The target is LpqN, a lipoprotein from Corynebacterium, or possibly one domain of it. The binding site centres on an acidic stretch of loop and strand, flanked by helices that carry further acidic side chains. The binder is an antibody Fv, numbered sequentially along each chain. All structures and binding outcomes here come from computation, not measurement.

Target sequence: MNVIAYDKSISEAPLANATAQLEQCSAMTVEVAGITQNVTTEQRPFEADASDGYAMVQTTESGDGAPLQVYTTVAEKNGVIVTIGVSTADEASIQAVNDTLDMILERV

Starting design: VH: QVQLVQSGAEVKKPGSSVKVSCKSSGGSRPVKRMSWVRQAPGQGLDWMGGIYFKDGKAAYAQKFQGRVTISADIFSNTAYMELNSLTSEDTAVYFCARVIGSEKNPIMDVWGQGTTVTVSS VL: QSALTQPPAVSGTPGQRVTISCSGSDSFMSKNAINWYQQFPGTAPKLLIYSNINRMSVVPDRFSGSKSGTSASLAISGLQSEDEAEYYCAAFDNNLKGFVFGGGTQLTVL

This is the structural model for those sequences.
């Protein structure tokens, strides 16, 4: 679980035009070290008490291996941007991230 | 899973008041925001107002301002909608709905079963 | 007057693709995300699509949402008899700080 929190005056990029970017980039192909990877992004309902935010699962597939899934949530409250991610998409881990986000947002 | 259970059907006379309850249960997190939406027979959905449980702050659609009071009891996880000075035009099904999401993008994702209020003389 | 306009009725046959439109002013549609609800007679509305395109997890993938310019659409492919219902588009109006609904569209499956 990776947690980053900072004052939005440093960067608004994680939330700027996020709705449009998430809609435009829902499926894409990338190459990493000559290997083609298919990345899909699916939004999940954002439930935290914040001014702005979103949550998503990104799935990366690159052939015969098991898919890699990353859950990411981004929130803004009181001028602070909080980003939390975890390299899994099982429901217990997603719940733990969302609980952590709630705890951080109560302190900002 | 969050569930919203509303109080039972009511028959009222014109000029009286009705108070509908909506109790939330289940889920891993308490309900923080609730909306009320009504639907007259054969008609569309009509948002009445909503409330934040934490501070009891309510907002109302202009159409209902002055006649509706929305309140919440955080200890019982129950929201209430009271509509005064009833007329036959208030005959409708009244729904509560949980509100989630950010302040910019809220959604009504879980709904109560509805409460039928009939206003007749 | 509602900020969102829907046709009052649409129809289709089983297996067909149908679309339900939802329109508003340029300023309203550019500022506010569109959600879609399904309602069967005598029941509460059910959220299908939120924030223009995002399907709730229990909703079949034959339901899809889109938004372009002043119009949003709910598309239903592989139409089934159980899809016969009333469909509402909705938004949270960030100017009024309240929810608004379109007038609803009755879908009939012939």

At the start, heavy CDR-H3 makes backbone hydrogen bonds with target Phe46, Ala50 and Ser51. CDR-H1 reaches target Glu47, Gln95 and Asp102, while light Tyr50 and CDR-L2 meet target Glu23 and Gln43 to Pro45.

## Variant 1: both chains

What does heavy Arg29Lys + heavy Ser102Asn + light Asn54Arg do?

It brings a large predicted loss. In the starting design, heavy Arg29 forms salt bridges with target Glu47 and Asp102, heavy Ser102 rests against target Phe46 and Asp52, and light Asn54 touches target Gln43. The variant has no reliably placed complex, so contacts cannot single out a cause.

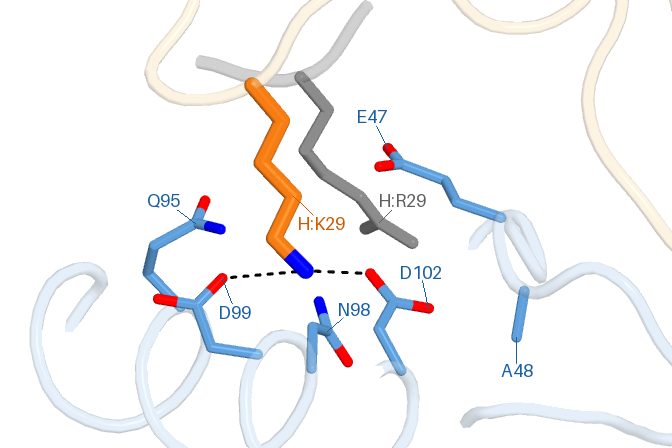
Heavy Arg29Lys near target Glu47 and Asp102, with the old side chain gray, the new one orange and target residues blue. Throughout, dashed lines are the polar contacts of just the one model drawn; some don't hold up in repeat predictions, and the text doesn't count them.

## Variant 2: CDR-H1 and CDR-L2

How does heavy Ser28Arg + heavy Lys32Arg + light Ser51Asn fare?

The modelled interface improves, making this the best design so far. Heavy Arg28 trades serine's hydrogen bond to target Gln95 for packing there and a salt bridge with target Asp99. The other two replace residues that only graze the target. Heavy Arg32 reaches the target's Glu47 backbone, Asp49 and Asp102, and light Asn51 hydrogen-bonds to target Gln43. Arginine's reach plausibly suits this acidic surface, though no substitution can be credited separately.

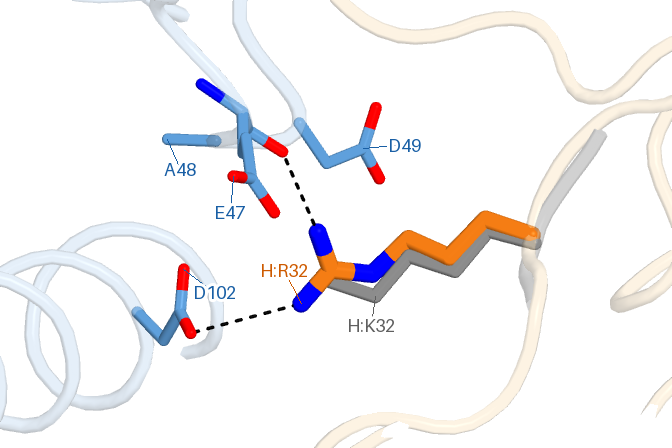
Heavy Lys32Arg with target Glu47, Asp49 and Asp102.

## Variant 3: heavy position 29

What follows from heavy Arg29Tyr?

The variant is predicted to bind more weakly. Arginine pairs with target Glu47 and Asp102 and hydrogen-bonds to the target's Asn98 backbone. Tyrosine offers just a hydrogen bond to target Asp99, which suggests that positive charge matters among these carboxylates.

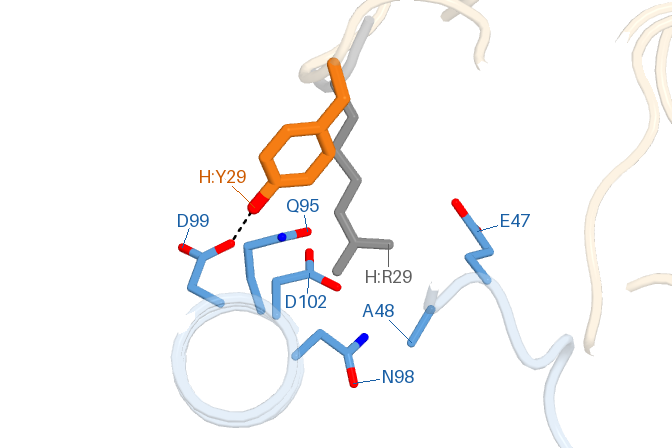
Heavy Arg29Tyr with target Glu47, Asn98, Asp99 and Asp102.

## Variant 4: two sides of the site

What happens with heavy Arg28Asn + light Tyr50Asn + light Ile53Phe?

The modelled interface deteriorates sharply. Heavy Asn28 loses the salt bridge with target Asp99 and only brushes Gln95. Light Tyr50, a framework residue, lies on target Pro45 and hydrogen-bonds to the Gln43 backbone, whereas asparagine makes no lasting contact. Light Phe53 keeps target Glu23 and adds Leu22, apparently too little to offset the two shortened side chains.

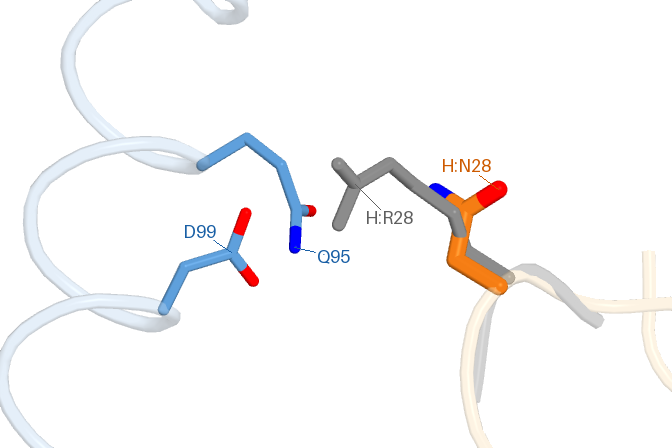
Heavy Arg28Asn with target Gln95 and Asp99.

## Variant 5: heavy position 103

What is the effect of heavy Glu103Pro?

The result is a predicted loss. Proline still touches target Ser51 and removes a negative charge near target Asp49. However, the backbone hydrogen bond with target Ala50 disappears, as does the one between heavy Lys104 and target Ser51. Proline lacks an amide hydrogen and restricts the backbone, so it probably disrupts this pairing.

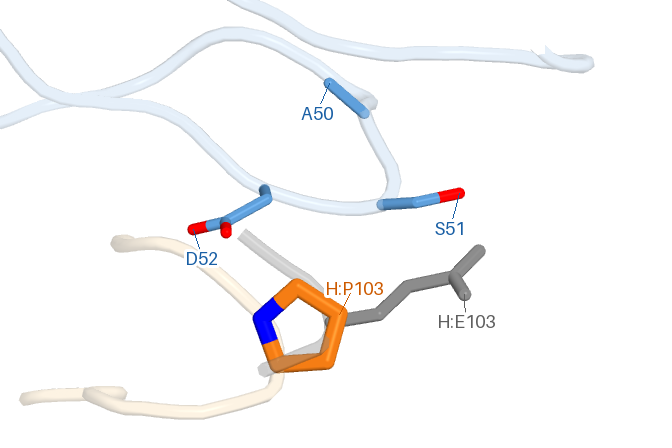
Heavy Glu103Pro with target Ala50, Ser51 and Asp52.

## Variant 6: along CDR-H3

Where does heavy Arg98Ile + heavy Ile100Phe + heavy Gly101Ser lead?

Binding is predicted to be much weaker. Beforehand, heavy Arg98 grazes target Glu47, heavy Ile100 packs against it, and heavy Gly101 pairs with the target's Phe46 backbone. Added bulk may crowd this close approach, but the variant's placement is too uncertain to tell.

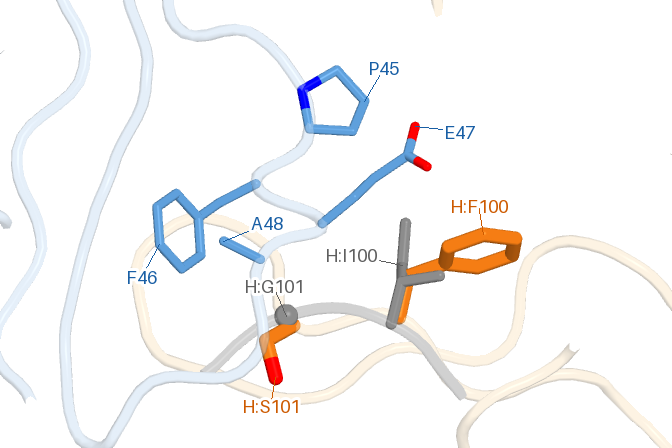
Heavy Gly101Ser and Ile100Phe near target Phe46 and Glu47, with the variant overlaid on the earlier design's pose.

## Variant 7: CDR-H3 and the light chain

How does heavy Ser102Arg + light Tyr50Ser + light Ile53Glu compare?

It gives a large predicted loss, with no dependable binding pose. Arginine may not fit where heavy Ser102 meets target Phe46 and Asp52. Light Ser50 removes the ring from target Pro45, and light Glu53 puts a like charge where isoleucine touched target Glu23. Any of these could contribute.

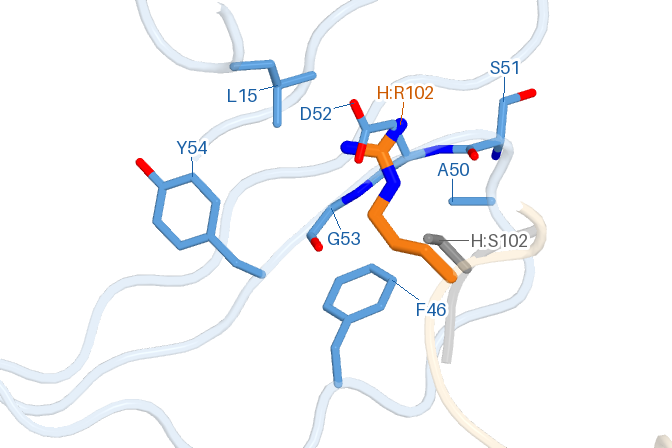
Heavy Ser102Arg near target Phe46 and Asp52, with the variant overlaid on the earlier design's pose.

## Variant 8: light position 50

What does light Tyr50Arg change?

Predicted binding weakens greatly, and no convincing complex emerges. Although the target is acidic overall, this position faces its Gln43, Arg44 and Pro45. A flexible, positive side chain probably suits that patch poorly compared with a flat ring.

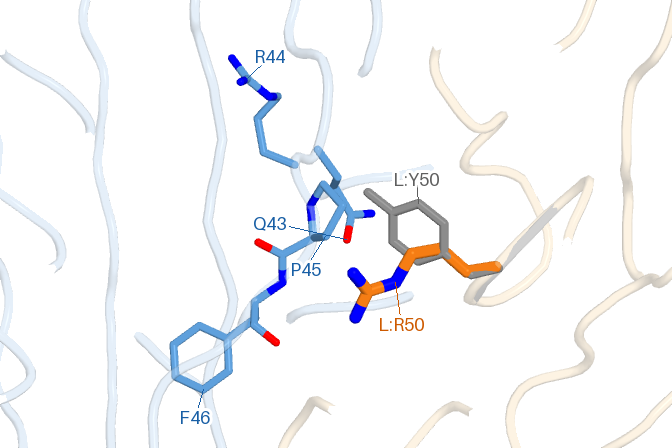
Light Tyr50Arg near target Gln43, Arg44 and Pro45, with the variant overlaid on the earlier design's pose.

## Variant 9: light position 50 again

And what about light Tyr50Phe?

This is a predicted gain, and it becomes the best design so far. Phenylalanine gives up the hydrogen bond to the target's Gln43 backbone but packs across Gln43, Arg44 and Pro45. Light Asn54 now bonds to that backbone, and light Met56 settles against target Pro45. The ring seems to be what counts, with the hydroxyl dispensable.

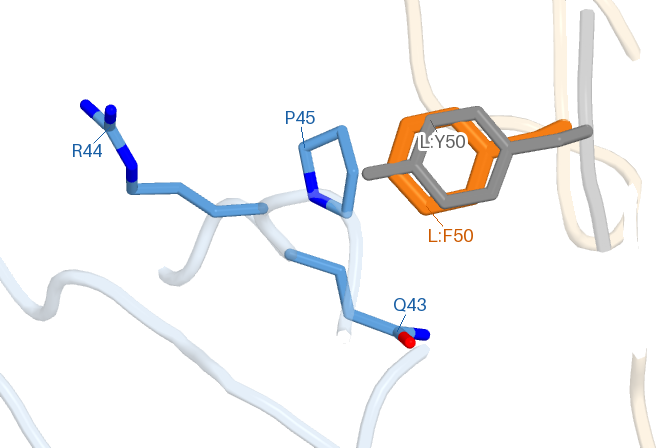
Light Tyr50Phe with target Gln43, Arg44 and Pro45.

## Variant 10: three loops

What comes of heavy Arg29His + heavy Ile100Lys + light Ile53Arg?

The modelled interface deteriorates badly. Heavy Lys100 adds a salt bridge with target Glu47, and light Arg53 moves from target Glu23 to the backbone of Leu22 and Thr41. But heavy His29, shorter and mostly neutral, loses arginine's salt bridges, and heavy Arg32 loses its own with target Asp102. The disruption in CDR-H1 may outweigh the new contacts.

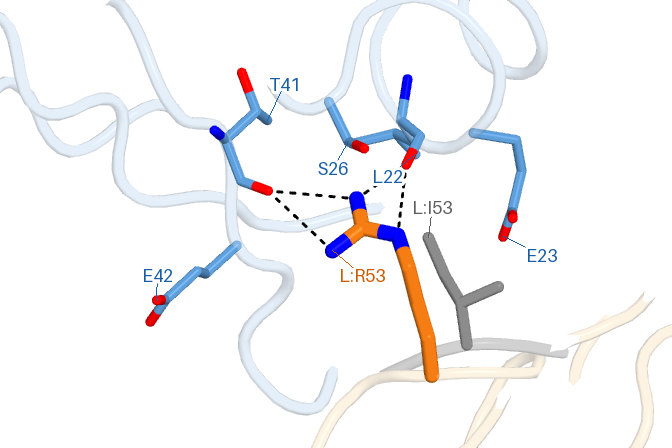
Light Ile53Arg with target Leu22, Glu23 and Thr41.

## Variant 11: polar side chains

How does heavy Arg29Asn + heavy Gly101Ser + light Asn52Gln turn out?

It is predicted to bind far more weakly. Heavy Ser101 keeps the backbone pairing with target Phe46 and adds a hydrogen bond, while light Gln52 retains the bond to target Glu23. Heavy Asn29 offers only a hydrogen bond to target Asp102, and heavy Tyr52 loses contact with target Asp49. The missing charge is a plausible cause, though it is not isolated here.

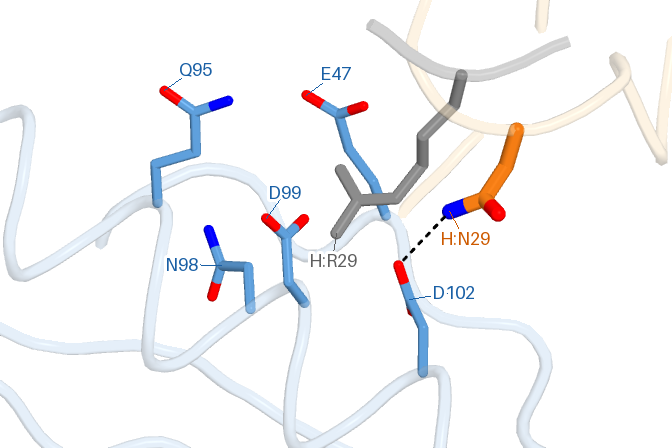
Heavy Arg29Asn with target Glu47, Asn98 and Asp102.

## Variant 12: heavy position 101

What does heavy Gly101Arg do?

A large predicted loss follows, and the antibody cannot be confidently positioned. Glycine pairs backbone to backbone with target Phe46. Arginine may be too bulky for that approach, or may disfavor a loop shape that glycine allows.

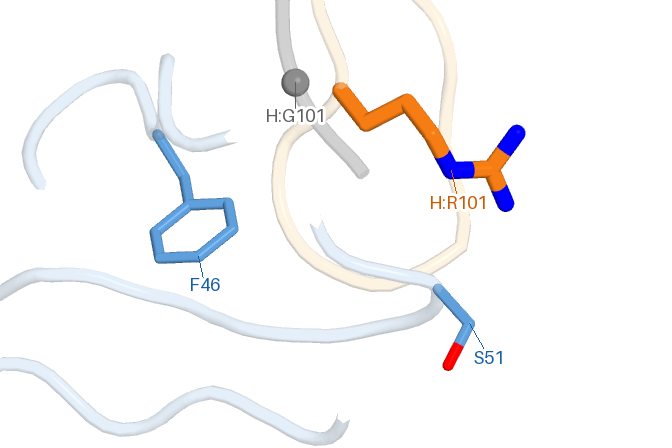
Heavy Gly101Arg with target Phe46 and Ser51.

## Variant 13: CDR-H3 and CDR-L2

What happens with heavy Ser102Asp + light Asn52Ser?

Predicted binding is again much weaker, with no trustworthy pose. Aspartate brings negative charge to where heavy Ser102 touches target Asp52, and light Ser52 may be too short to keep asparagine's hydrogen bond to target Glu23. Their effects cannot be separated.

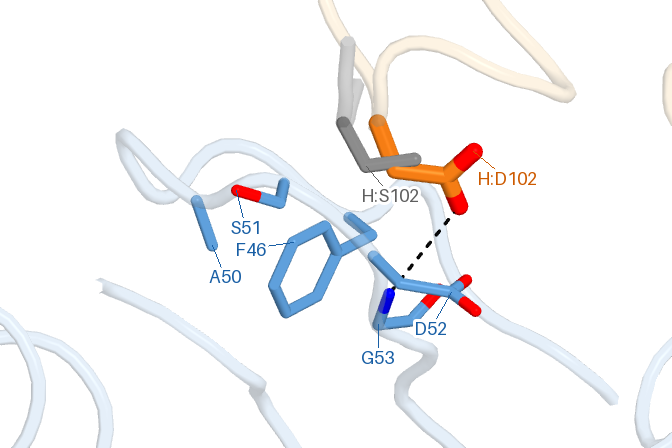
Heavy Ser102Asp with target Phe46 and Asp52.

## Variant 14: two heavy loops

How does heavy Arg29Lys + heavy Ile100Met fare?

Predicted binding is essentially unchanged, so the best design so far stands. Heavy Lys29 pairs with target Asp99 and Asp102 rather than Glu47 and Asp102, and heavy Met100 packs against target Glu47 as isoleucine does. Heavy Ile107 gains contact with target Pro45, while heavy Tyr52 and Lys54 lose target Asp49 and Glu106, respectively. Preserving charge and nonpolar character appears to be tolerated.

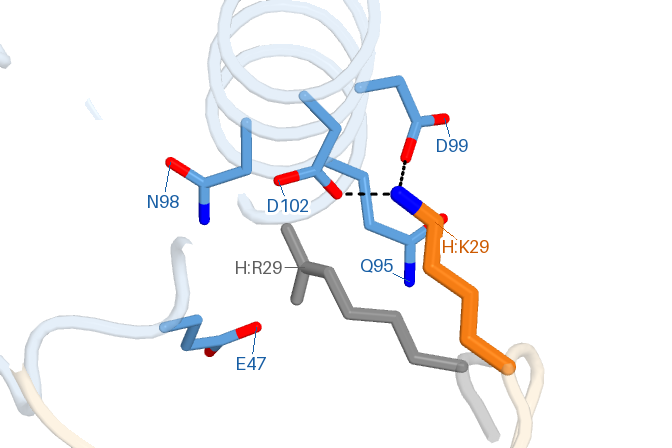
Heavy Arg29Lys with target Glu47, Asp99 and Asp102.

## Variant 15: related side chains

What results from heavy Arg28Lys + heavy Tyr52Phe + light Phe50Leu?

The modelled interface deteriorates severely. Heavy Lys28 still touches target Gln95 but misses the salt bridge with Asp99. Heavy Phe52, lacking a hydroxyl, loses both the hydrogen bond and the packing with target Asp49. Light Leu50 covers only Pro45 of the three target residues under the ring. Each substitution looks mild, yet each sheds contacts.

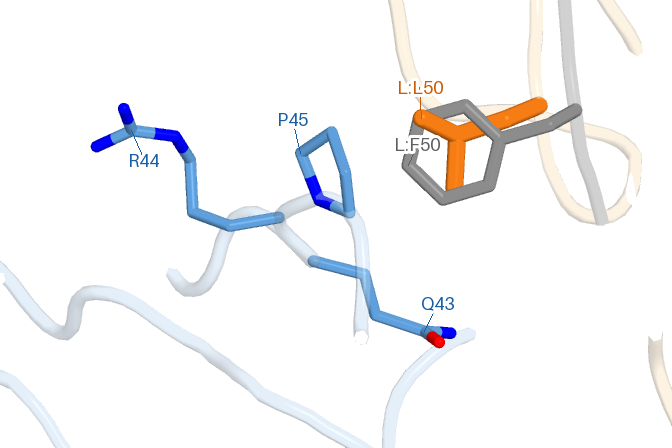
Light Phe50Leu with target Gln43, Arg44 and Pro45.

## Variant 16: within CDR-H1

What does heavy Arg29Lys + heavy Arg32Leu do?

The variant is predicted to bind more tightly and is carried forward. Heavy Leu32 keeps only the packing against target Asp49. Heavy Lys29 gives up the salt bridge with target Glu47 but takes over the hydrogen bond to its backbone, and still pairs with target Asp102. Heavy Arg28 loses its hydrogen bond to target Gln95 but also reaches Asp102, and heavy Lys54 pairs with target Asp49. Fewer crowded positive charges may let the rest sit better, though neither substitution is tested alone.

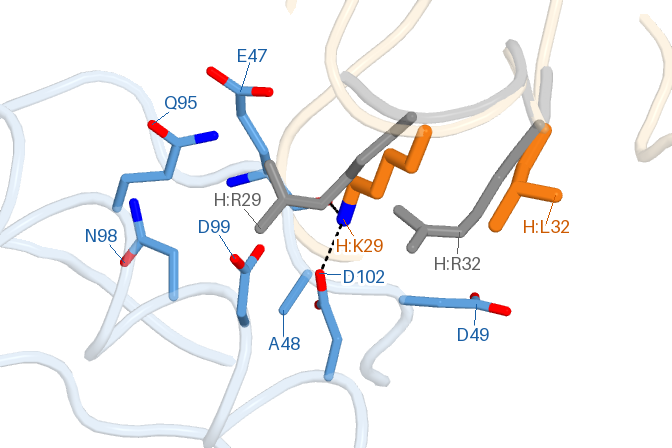
Heavy Arg29Lys and Arg32Leu with target Glu47, Asp49 and Asp102.

## The resulting design

Variant 16 is the best overall, with a confidently modelled interface and a large predicted gain over the start. It carries heavy Ser28Arg + Arg29Lys + Lys32Leu and light Tyr50Phe + Ser51Asn.

Final design: VH: QVQLVQSGAEVKKPGSSVKVSCKSSGGRKPVLRMSWVRQAPGQGLDWMGGIYFKDGKAAYAQKFQGRVTISADIFSNTAYMELNSLTSEDTAVYFCARVIGSEKNPIMDVWGQGTTVTVSS VL: QSALTQPPAVSGTPGQRVTISCSGSDSFMSKNAINWYQQFPGTAPKLLIFNNINRMSVVPDRFSGSKSGTSASLAISGLQSEDEAEYYCAAFDNNLKGFVFGGGTQLTVL

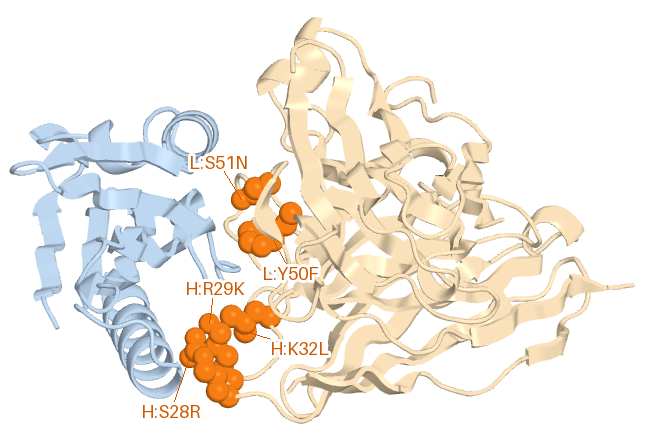
The whole final complex, with the target pale blue, the binder pale orange and side chains that differ from the start as orange spheres.

## What this target wants

The predictions favor positive side chains facing target Asp99 and Asp102: arginine at heavy 28, and lysine or arginine at heavy 29. Heavy 32 can be nonpolar and simply pack against target Asp49. Heavy Tyr52 and Lys54 also engage that aspartate, with Lys54 reaching target Glu106.

In CDR-H3, they favor preserving the backbone pairing with target Phe46, Ala50 and Ser51. That means glycine at heavy 101 and probably serine at 102, although 102 never changes alone. Isoleucine or methionine at heavy 100 packs against target Glu47, and heavy Lys104 pairs with target Asp52.

At light 50, they favor an aromatic ring, preferably phenylalanine, over target Gln43 to Pro45. Nearby, light Asn51, Asn52 and Asn54 supply hydrogen bonds to target Gln43 and Glu23.

The predictions argue against neutral residues at heavy 29, proline at heavy 103, and arginine at heavy 101 or light 50. Even on this acidic target, positive charge appears useful only where it has room and a carboxylate within reach.